Side-chain swaps in a nanobody against the biotin carrier protein MADF

The target was the bacterial biotin carrier protein MADF, with this sequence: MSTEVKSPIPGKIVEILVNVGDQVAEDEEIIVMEAMKMKNPVYSTAAGSVQEIKVKEGEEVNEDQVLVVLG

The starting nanobody, numbered sequentially along its chain like the target, was: EVQLLESGGGLVQPGGSLRLSCAASGRTDSIRTMGWFRQAPGKGREFVATIIWNSGRTYYGDSVKGRFTISRDNSKNTAYLQMNSLRAEDTAVYYCAAAPRLVSRYRFEERANYWGQGTQVTVSS

Computed backbone of the complex, before any changes:
């Protein structure tokens, strides 16, 4: 079973805090976005292992775009 | 339940280097983020550097980027701050901090549960 962590808003990826293979817990900060001149953490919605990171730092993303896949 | 002990501070000339250490003891398996802050006399506490424990990713305050390097030794539960090209404005008490959760540098001061007592760094000719 996998979980997709999606962007809650459009914006730019500023920092990615995890690597593929890392274990994360629910409510941990895994990405920082910039939207409307504010830094916004994106939280993991589930516990799991990072299977894939679908974005790069500096990338513009849309609302609901998949950022990270957890396993 | 986690204790942090800083060491390595001292007096150094401008342009010099120091390495600070922050040794963690107690329930160290709960640490997910570690980092450093500093406070000069009469100023607020300033973010210096953070390291995400598992990923090894590092982040720096603008005033120290390129001069300071944070690193870790997992076997000793210790974080290090290598400070190069030191300047008078780097004079401060340096505090180690840790959080039991993965936290960005933007939230770390607010979310850090554990703090050391600080070590003095003085940069003077």
């Amino acid at each position: 079973m996998s979980t997709e962590v999606k962007s809650p808003i459009p914006g730019k990826i500023v920092e990615i805090l995890v690597n593929v293979g890392d274990q994360v817990a629910e409510d941990e900060e895994i990405i920082v976005m910039e939207a409307m001149k504010m830094k916004n953490p994106v939280y993991s919605t589930a516990a799991g292992s990072v299977q894939e990171i679908k974005v790069k730092e500096g990338e513009e993303v849309n609302e609901d775009q998949v950022l990270v896949v957890l396993g | 339940e986690v204790q942090l002990l800083e060491s390595g501070g001292g007096l150094v000339q401008p342009g010099g280097s120091l390495r600070l250490s922050c040794a963690a003891s107690g329930r160290t398996d709960s640490i997910r983020t570690m980092g450093w802050f500093r406070q000069a006399p009469g100023k607020g506490r300033e973010f210096v550097a953070t390291i995400i424990w598992n990923s090894g990713r590092t982040y720096y305050g603008d005033s120290v980027k390129g001069r300071f390097t944070i690193s870790r030794d997992n076997s000793k539960n210790t974080a290090y701050l290598q400070m190069n090209s030191l300047r008078a404005e780097d004079t401060a008490v340096y505090y180690c901090a840790a959080a039991p959760r993965l936290v960005s540098r933007y939230r770390f001061e607010e979310r850090a549960n554990y703090w050391g007592q600080g070590t003095q760094v003085t940069v003077s000719s």

All structures and binding outcomes described here were computed, and none was measured.

The first mutant, R32Q+S55N+R105K, was predicted to bind the target more loosely than its parent, the starting nanobody. In CDR1, R32 had made a salt bridge with target E28 and a hydrogen bond to the backbone of target Q23, whereas the neutral Q32 only grazed E28. In CDR2, N55 kept the serine's hydrogen bond to the target's L17 backbone and added one to D22, but gave up contacts with V18 and N19. In CDR3, K105 preserved the salt bridge with target E15, although the neighbouring Y106 lost its hydrogen bond to that glutamate. No single swap could be blamed, and none was kept.

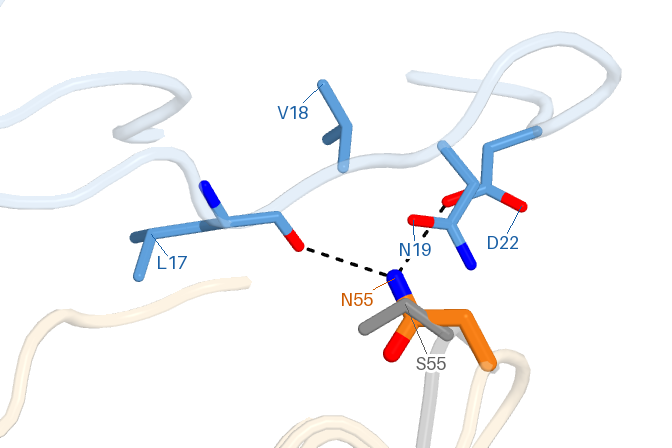
S55N beside target L17, V18, N19 and D22, with the old side chain gray, the new one orange and the target's residues blue, as in all the close-ups. The close-ups each come from a single predicted structure, whose polar contacts are dashed; the discussion ignores those that don't recur across predictions.

The S55Y+R57L+L102M mutant was expected to bind much less strongly. In the parent, S55 and R57 of CDR2 had hydrogen-bonded along the target's I16 to N19 stretch. L102 in CDR3 had rested against target L17 and E28 while its backbone bonded to E28 and E29. The mutant could not be placed reliably on the target, so its own contacts were unknown. Crowding by the tyrosine and the loss of arginine's hydrogen bond donors were both plausible causes. The parent stayed.

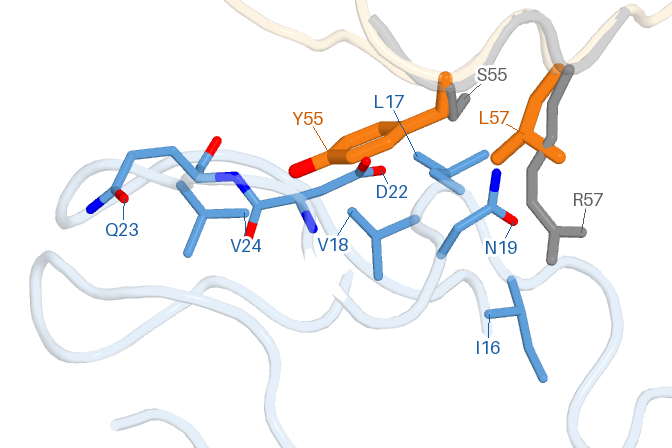
R57L and S55Y, laid onto the parent's pose, near target I16 to N19 and D22 to V24.

With V103R, the predicted grip on the target was looser than before. This CDR3 valine had only brushed target L17 and E29. The arginine lay against E29 and reached target D27, forming a salt bridge and a backbone hydrogen bond. Over in CDR2, however, S55 lost its hydrogen bonds to target L17 and N19, and R57 came away from target I16. An attractive new charge pair had apparently come at the cost of the fit elsewhere, and the valine was retained.

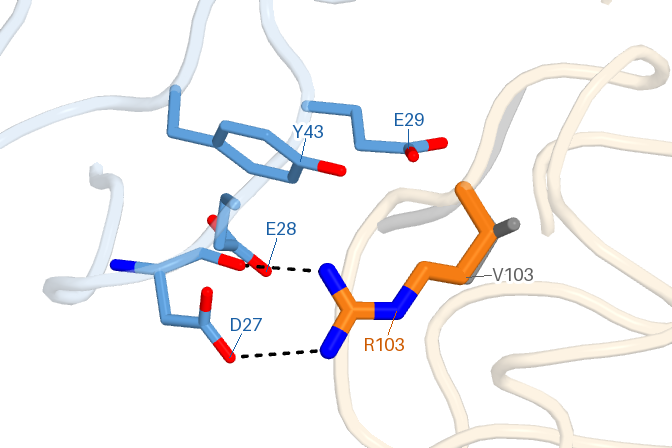
V103R with target D27, E28, E29 and Y43.

The Y59L mutant was computed to bind the target much worse. Y59 in CDR2 had lain against target E15 and L17 and hydrogen-bonded to the I16 backbone. Leucine, shorter and without a hydroxyl, kept only the contact with E15. The nearby S55 and R57 also lost hydrogen bonds to the target, which suggested that the tyrosine helped seat the whole loop. The swap was dropped.

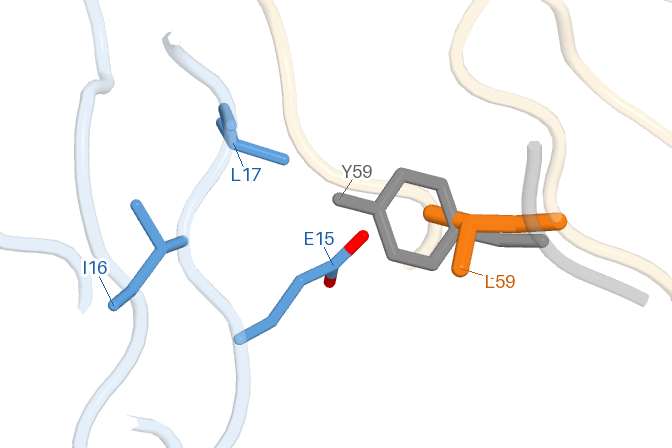
Y59L with target E15, I16 and L17.

Y106R appeared highly detrimental to predicted binding. In the parent, this CDR3 tyrosine had hydrogen-bonded to target E15 and nestled against E15, V32 and K39. No dependable model of the mutant complex emerged. Arginine might seem a natural partner for E15, but it would also bring a positive charge near K39 and remove the ring that covered V32, either of which could explain the result. Y106 remained.

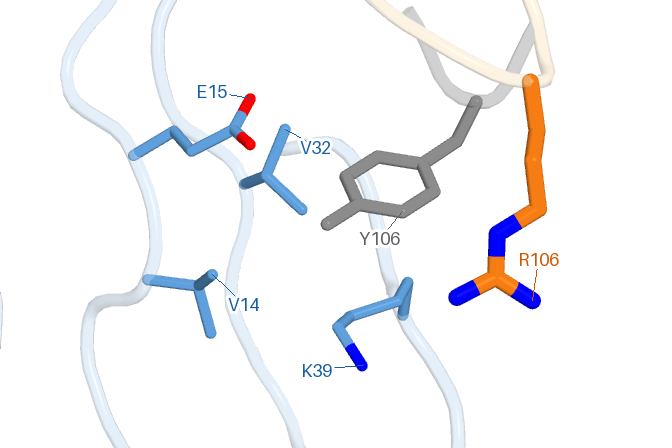
Y106R, laid onto the parent's pose, with target V14, E15, V32 and K39.

The R101G mutant was expected to bind the target worse. R101 in CDR3 had donated a hydrogen bond to the backbone of target E26, while glycine made only glancing contact with E28. Further along the loop, S104 and R107 picked up contacts with target L17 and P41, but Y106 lost its hold on target E15 and R107 moved off target E29. Glycine makes a backbone more flexible, so the swap may have unsettled CDR3 as well as removing a bond. It was not kept.

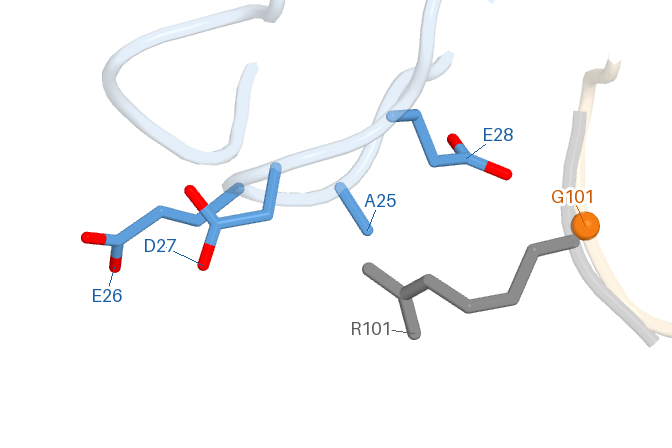
R101G with target A25, E26, D27 and E28.

With R107N in CDR3, the nanobody was predicted to bind the target more tightly. The arginine had lain against target E29 and hydrogen-bonded to target Y43, without forming a salt bridge. Asparagine stayed against E29 and hydrogen-bonded to it directly. A short amide seemed to suit this spot better than a long charged chain, even next to an acidic residue. This mutant became the parent.

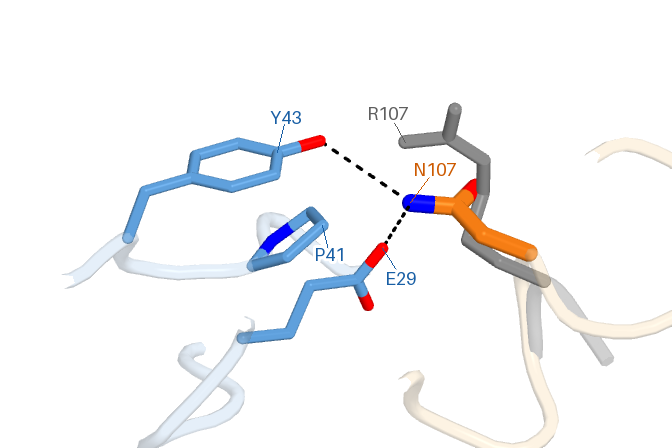
R107N with target E29, P41 and Y43.

The R105N mutant was computed to bind far less strongly than the new parent. R105 had formed a salt bridge with target E15, which the shorter, uncharged asparagine scarcely reached. In CDR2, S55, R57 and Y59 each lost a contact with target I16 or L17. The same substitution that had been favored two positions away was thus costly here, probably because this arginine was engaged in a real charge pair. R105 was retained.

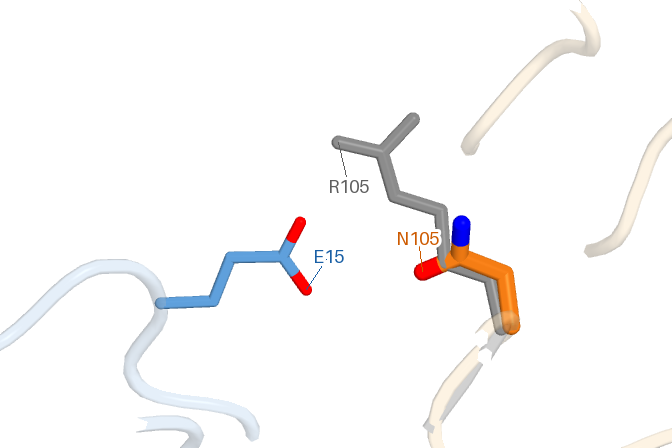
R105N with target E15.

With R57K, the modelled grip on the target was tighter than before. Lysine preserved the arginine's hydrogen bonds to the backbone of target I16 and V18, along with its contact with L17. It gave up the contact with the body of I16, the hydrogen bond to N19 and the salt bridge with target E57. The contacts alone did not explain the gain, although they suggested that the backbone bonds were the important ones. K57 joined N107 in the parent.

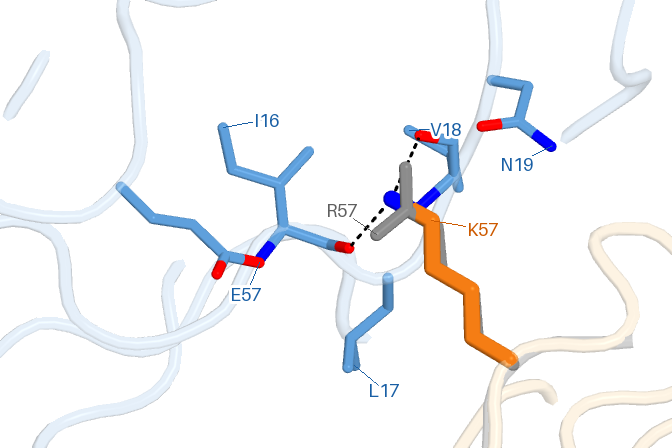
R57K with target I16, L17, V18, N19 and E57.

The T33L mutant was expected to bind the target about equally well. Neither threonine nor leucine at this CDR1 position made lasting contact with the target. Binder I52 and V103 gained contacts with target L17 and E29, respectively, while N107 lost a hydrogen bond to target Y43 that was present in the current parent's model. These indirect shifts brought no clear advantage, so the threonine stayed.

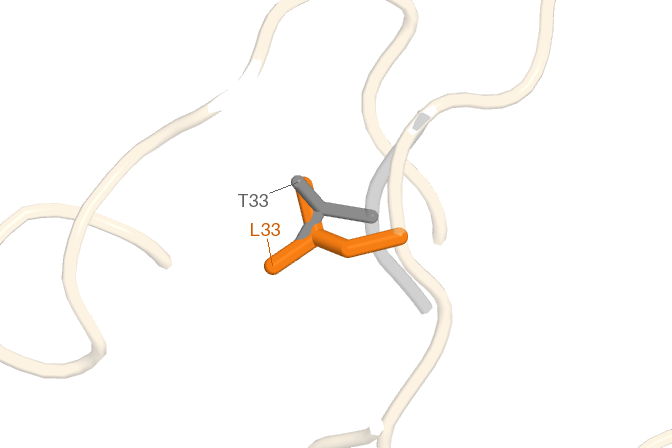
T33L, with no target residue near enough to be drawn.

Y59V appeared strongly detrimental to binding in the prediction. Valine hardly reached target E15, and the tyrosine's contacts with target I16 and L17 were gone. S55 and K57 lost hydrogen bonds to the target backbone, and R105 lost its salt bridge with E15. A new salt bridge between binder K57 and target E57 did not make up for this. Together with Y59L, the result implied that a smaller aliphatic side chain could not stand in for the tyrosine, which was kept.

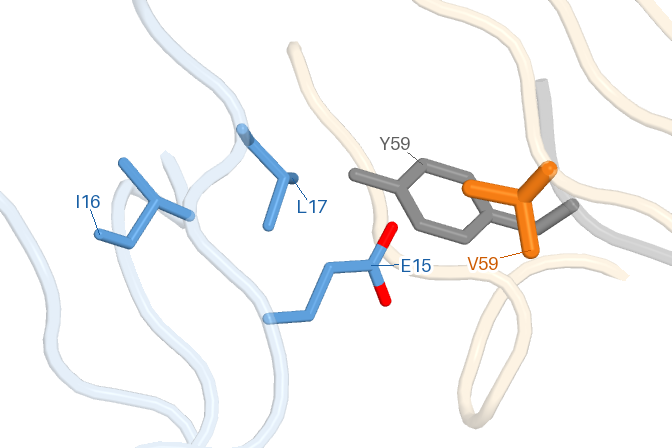
Y59V with target E15, I16 and L17.

The R32Y+R101N+R105H mutant was predicted to bind the target much worse. Y32 only skimmed target E28, losing the arginine's salt bridge and its bond to the target's Q23 backbone. N101 rested against E28, as R101 had in this parent. H105 offered target E15 a hydrogen bond in place of a salt bridge, and Y106 lost its own bond to E15. Removing so much positive charge opposite an acidic surface was a likely cause, although the swaps could not be judged separately. All were discarded.

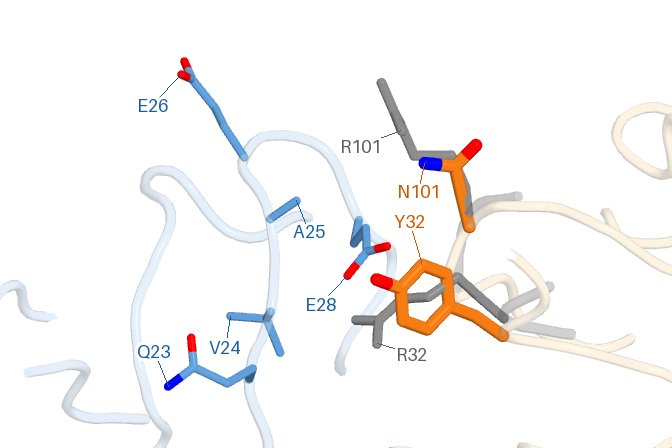
R32Y and R101N with target Q23, V24, A25, E26 and E28.

Carrying R111N, the nanobody was computed to bind the target about as tightly as the parent did. R111 in CDR3 had formed a salt bridge with target E29. Asparagine made no persistent contact, and N107 lost its bond to target Y43. Unlike the salt bridge at position 105, this one seemed dispensable, perhaps because binder L102, S104 and N107 already held E29. With nothing gained, the parent was unchanged.

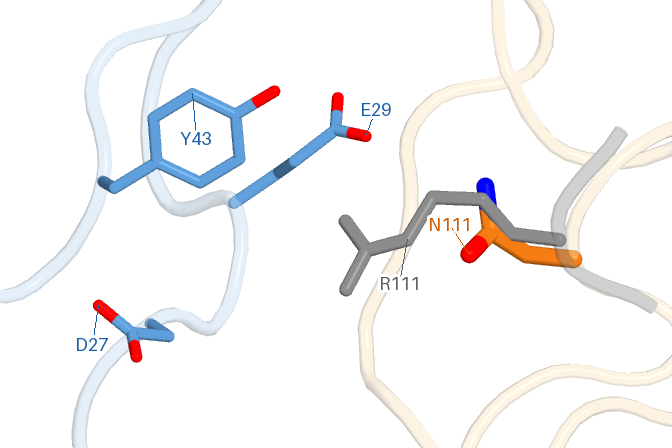
R111N with target D27, E29 and Y43.

The K57L mutant was predicted to bind less strongly. Leucine still touched target L17, but its side chain could not donate the hydrogen bonds that lysine had made to the backbone of I16 and V18. Binder S55 also lost its bond to the L17 backbone. Arginine and lysine had both supplied donors here, so the position seemed to need more than a nonpolar surface. K57 stayed.

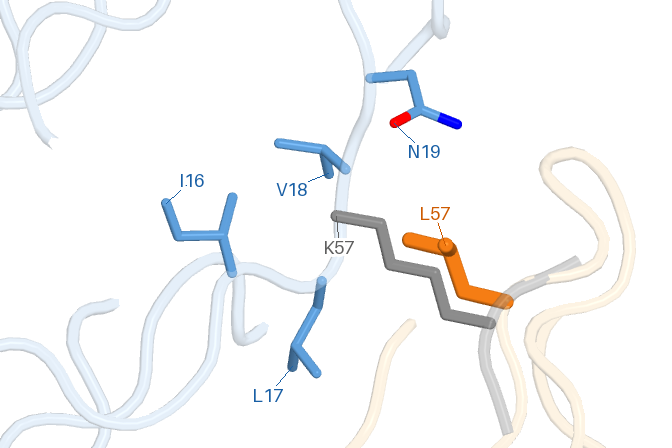
K57L with target I16, L17, V18 and N19.

With K57R+L102W+S104P, the predicted grip on the target was far looser than before. In the parent, K57 had bonded to the target backbone at I16 and V18, L102 had made backbone hydrogen bonds with target E28 and E29, and S104 had held E29 through both backbone and side chain. The mutant's position on the target was too uncertain to interpret. Proline has neither a backbone NH nor a hydroxyl, tryptophan is much bulkier than leucine, and K57R undid an earlier gain, so each could have contributed. None was carried forward.

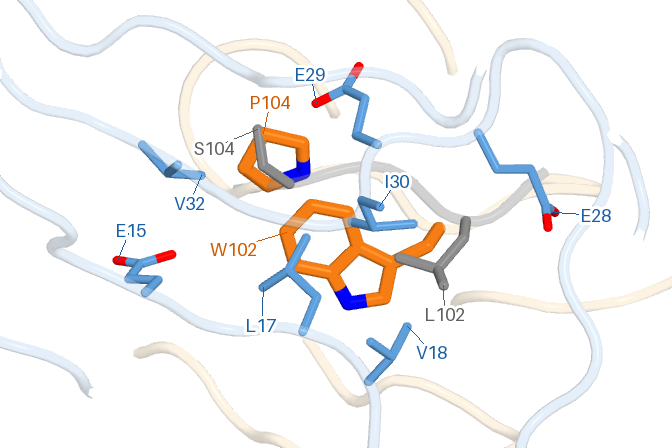
L102W and S104P, laid onto the parent's pose, with target E15, L17, V18, E28, E29, I30 and V32.

The R32K+P100A+R105S mutant was computed to bind the target much worse. K32 lay against target E28 and kept the salt bridge, though not the bond to target Q23. A100 lost the proline's faint contact with E28, and S105 replaced the salt bridge to target E15 with hydrogen bonds. Y59 and Y106 gained some contacts, but K57, L102 and Y106 lost hydrogen bonds to target V18, E29 and E15, respectively. The missing charge at position 105 was a reasonable suspect given R105N, though losing the proline's rigidity may also have mattered. The parent stood.

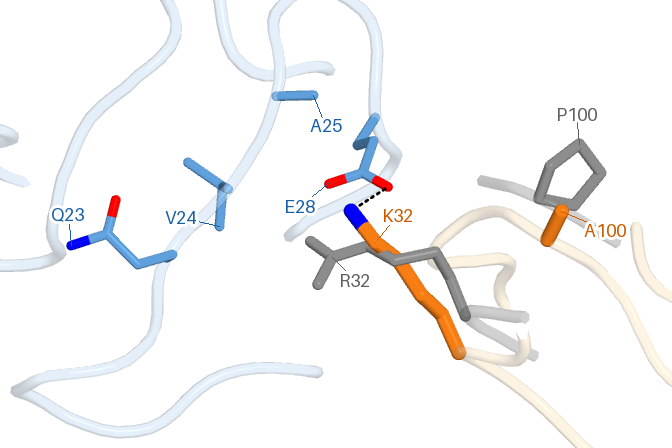
R32K and P100A with target Q23, V24, A25 and E28.

D29F+R32K+R111K appeared beneficial to predicted binding. Binder position 29, in CDR1, made no stable target contact as either aspartate or phenylalanine. K32 again leaned on target E28 and kept the salt bridge while losing the bond to target Q23. K111 preserved the salt bridge with target E29, and N107 lost its bond to target Y43. Removing a negative charge from the binder might have helped against this acidic target, but the contacts offered no clear explanation and no swap could be credited alone. All three passed into the parent.

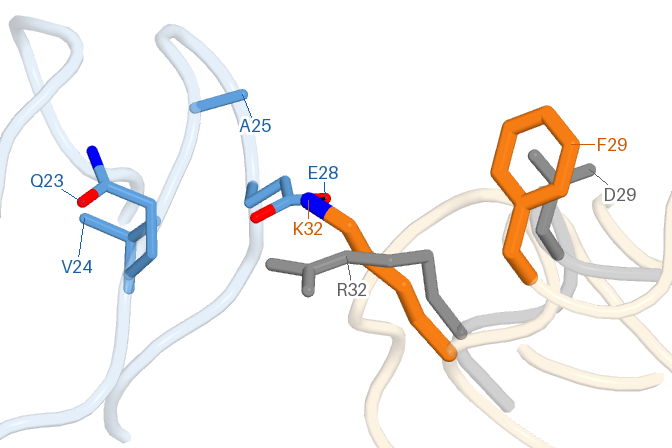
R32K and D29F with target Q23, V24, A25 and E28.

The R101P+S104G+N107S mutant was expected to bind the target far worse. Proline lost the contacts that R101 had made with target E26 and E28. Glycine lost the hydrogen bonds from S104 to target E29, and S107 kept a hydrogen bond to E29 but no longer lay against it. The nanobody also shifted on the target, and the salt bridge from K111 to E29 broke. The combined swaps seemed to have undone much of the hold that CDR3 had on this acidic loop, and they were dropped.

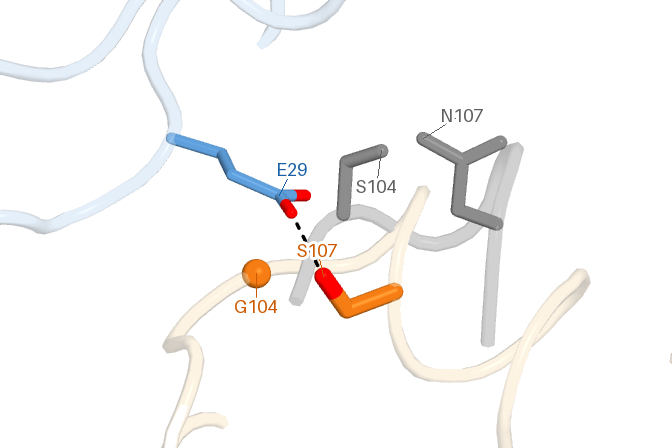
S104G and N107S with target E29, the parent being laid onto the mutant's pose.

With N107G, the nanobody was predicted to bind the target more loosely. Asparagine had both touched and hydrogen-bonded to target E29, whereas glycine made only marginal contact. V103 gained a contact with E29, but Y106 lost its hydrogen bond to target E15. This suggested that the earlier benefit of R107N had come from more than removing bulk, with the amide doing useful work of its own. N107 was kept.

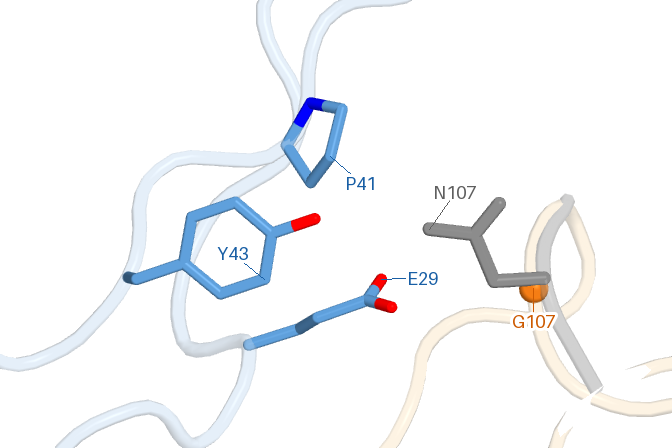
N107G with target E29, P41 and Y43.

The best design overall was therefore D29F+R32K+R57K+R107N+R111K. It was predicted to bind far better than the starting nanobody, and its interface was modelled with confidence. Its sequence was: EVQLLESGGGLVQPGGSLRLSCAASGRTFSIKTMGWFRQAPGKGREFVATIIWNSGKTYYGDSVKGRFTISRDNSKNTAYLQMNSLRAEDTAVYYCAAAPRLVSRYNFEEKANYWGQGTQVTVSS

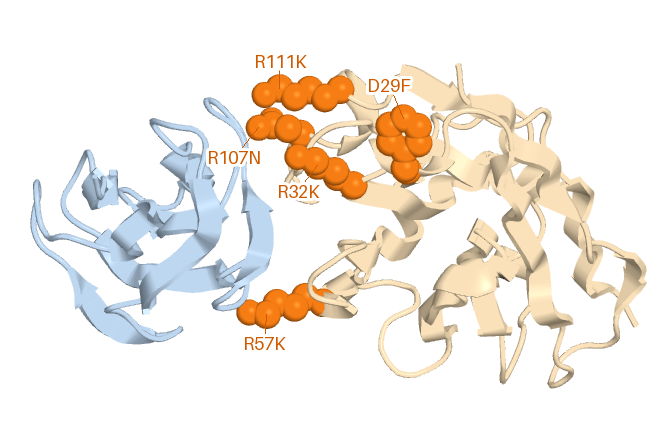
The final complex, with the target pale blue, the binder pale orange and the side chains that differ from the start shown as orange spheres.

Taken together, the predictions favored a binder that held two neighbouring parts of MADF. Along the target's E15 to N19 stretch, they favored a positive side chain at binder position 105 to pair with E15, and tyrosines at 59 and 106 to cover E15, L17, V32 and K39. Position 57 needed a long hydrogen bond donor to reach the target backbone, with lysine preferred over arginine, and the small polar S55 bonded alongside it. At the target's acidic E26 to E29 loop, the favored design used K32 to pair with E28, R101 to reach E26, and L102, S104 and the short amide of N107 to hydrogen-bond with E29. The evidence for positions 32, 55, 102 and 104 came only from combined swaps and modelled contacts, while 33 and 111 each tolerated a swap with little predicted effect.

The predictions argued against replacing either tyrosine, removing the charge at 105, putting leucine at 57, or putting glycine at 101 or 107. They also argued against adding arginine simply because the target is acidic, since it fared worse than valine at 103, tyrosine at 106 and asparagine at 107. Positive charge was favored where it reached a partner while leaving the rest of the interface seated.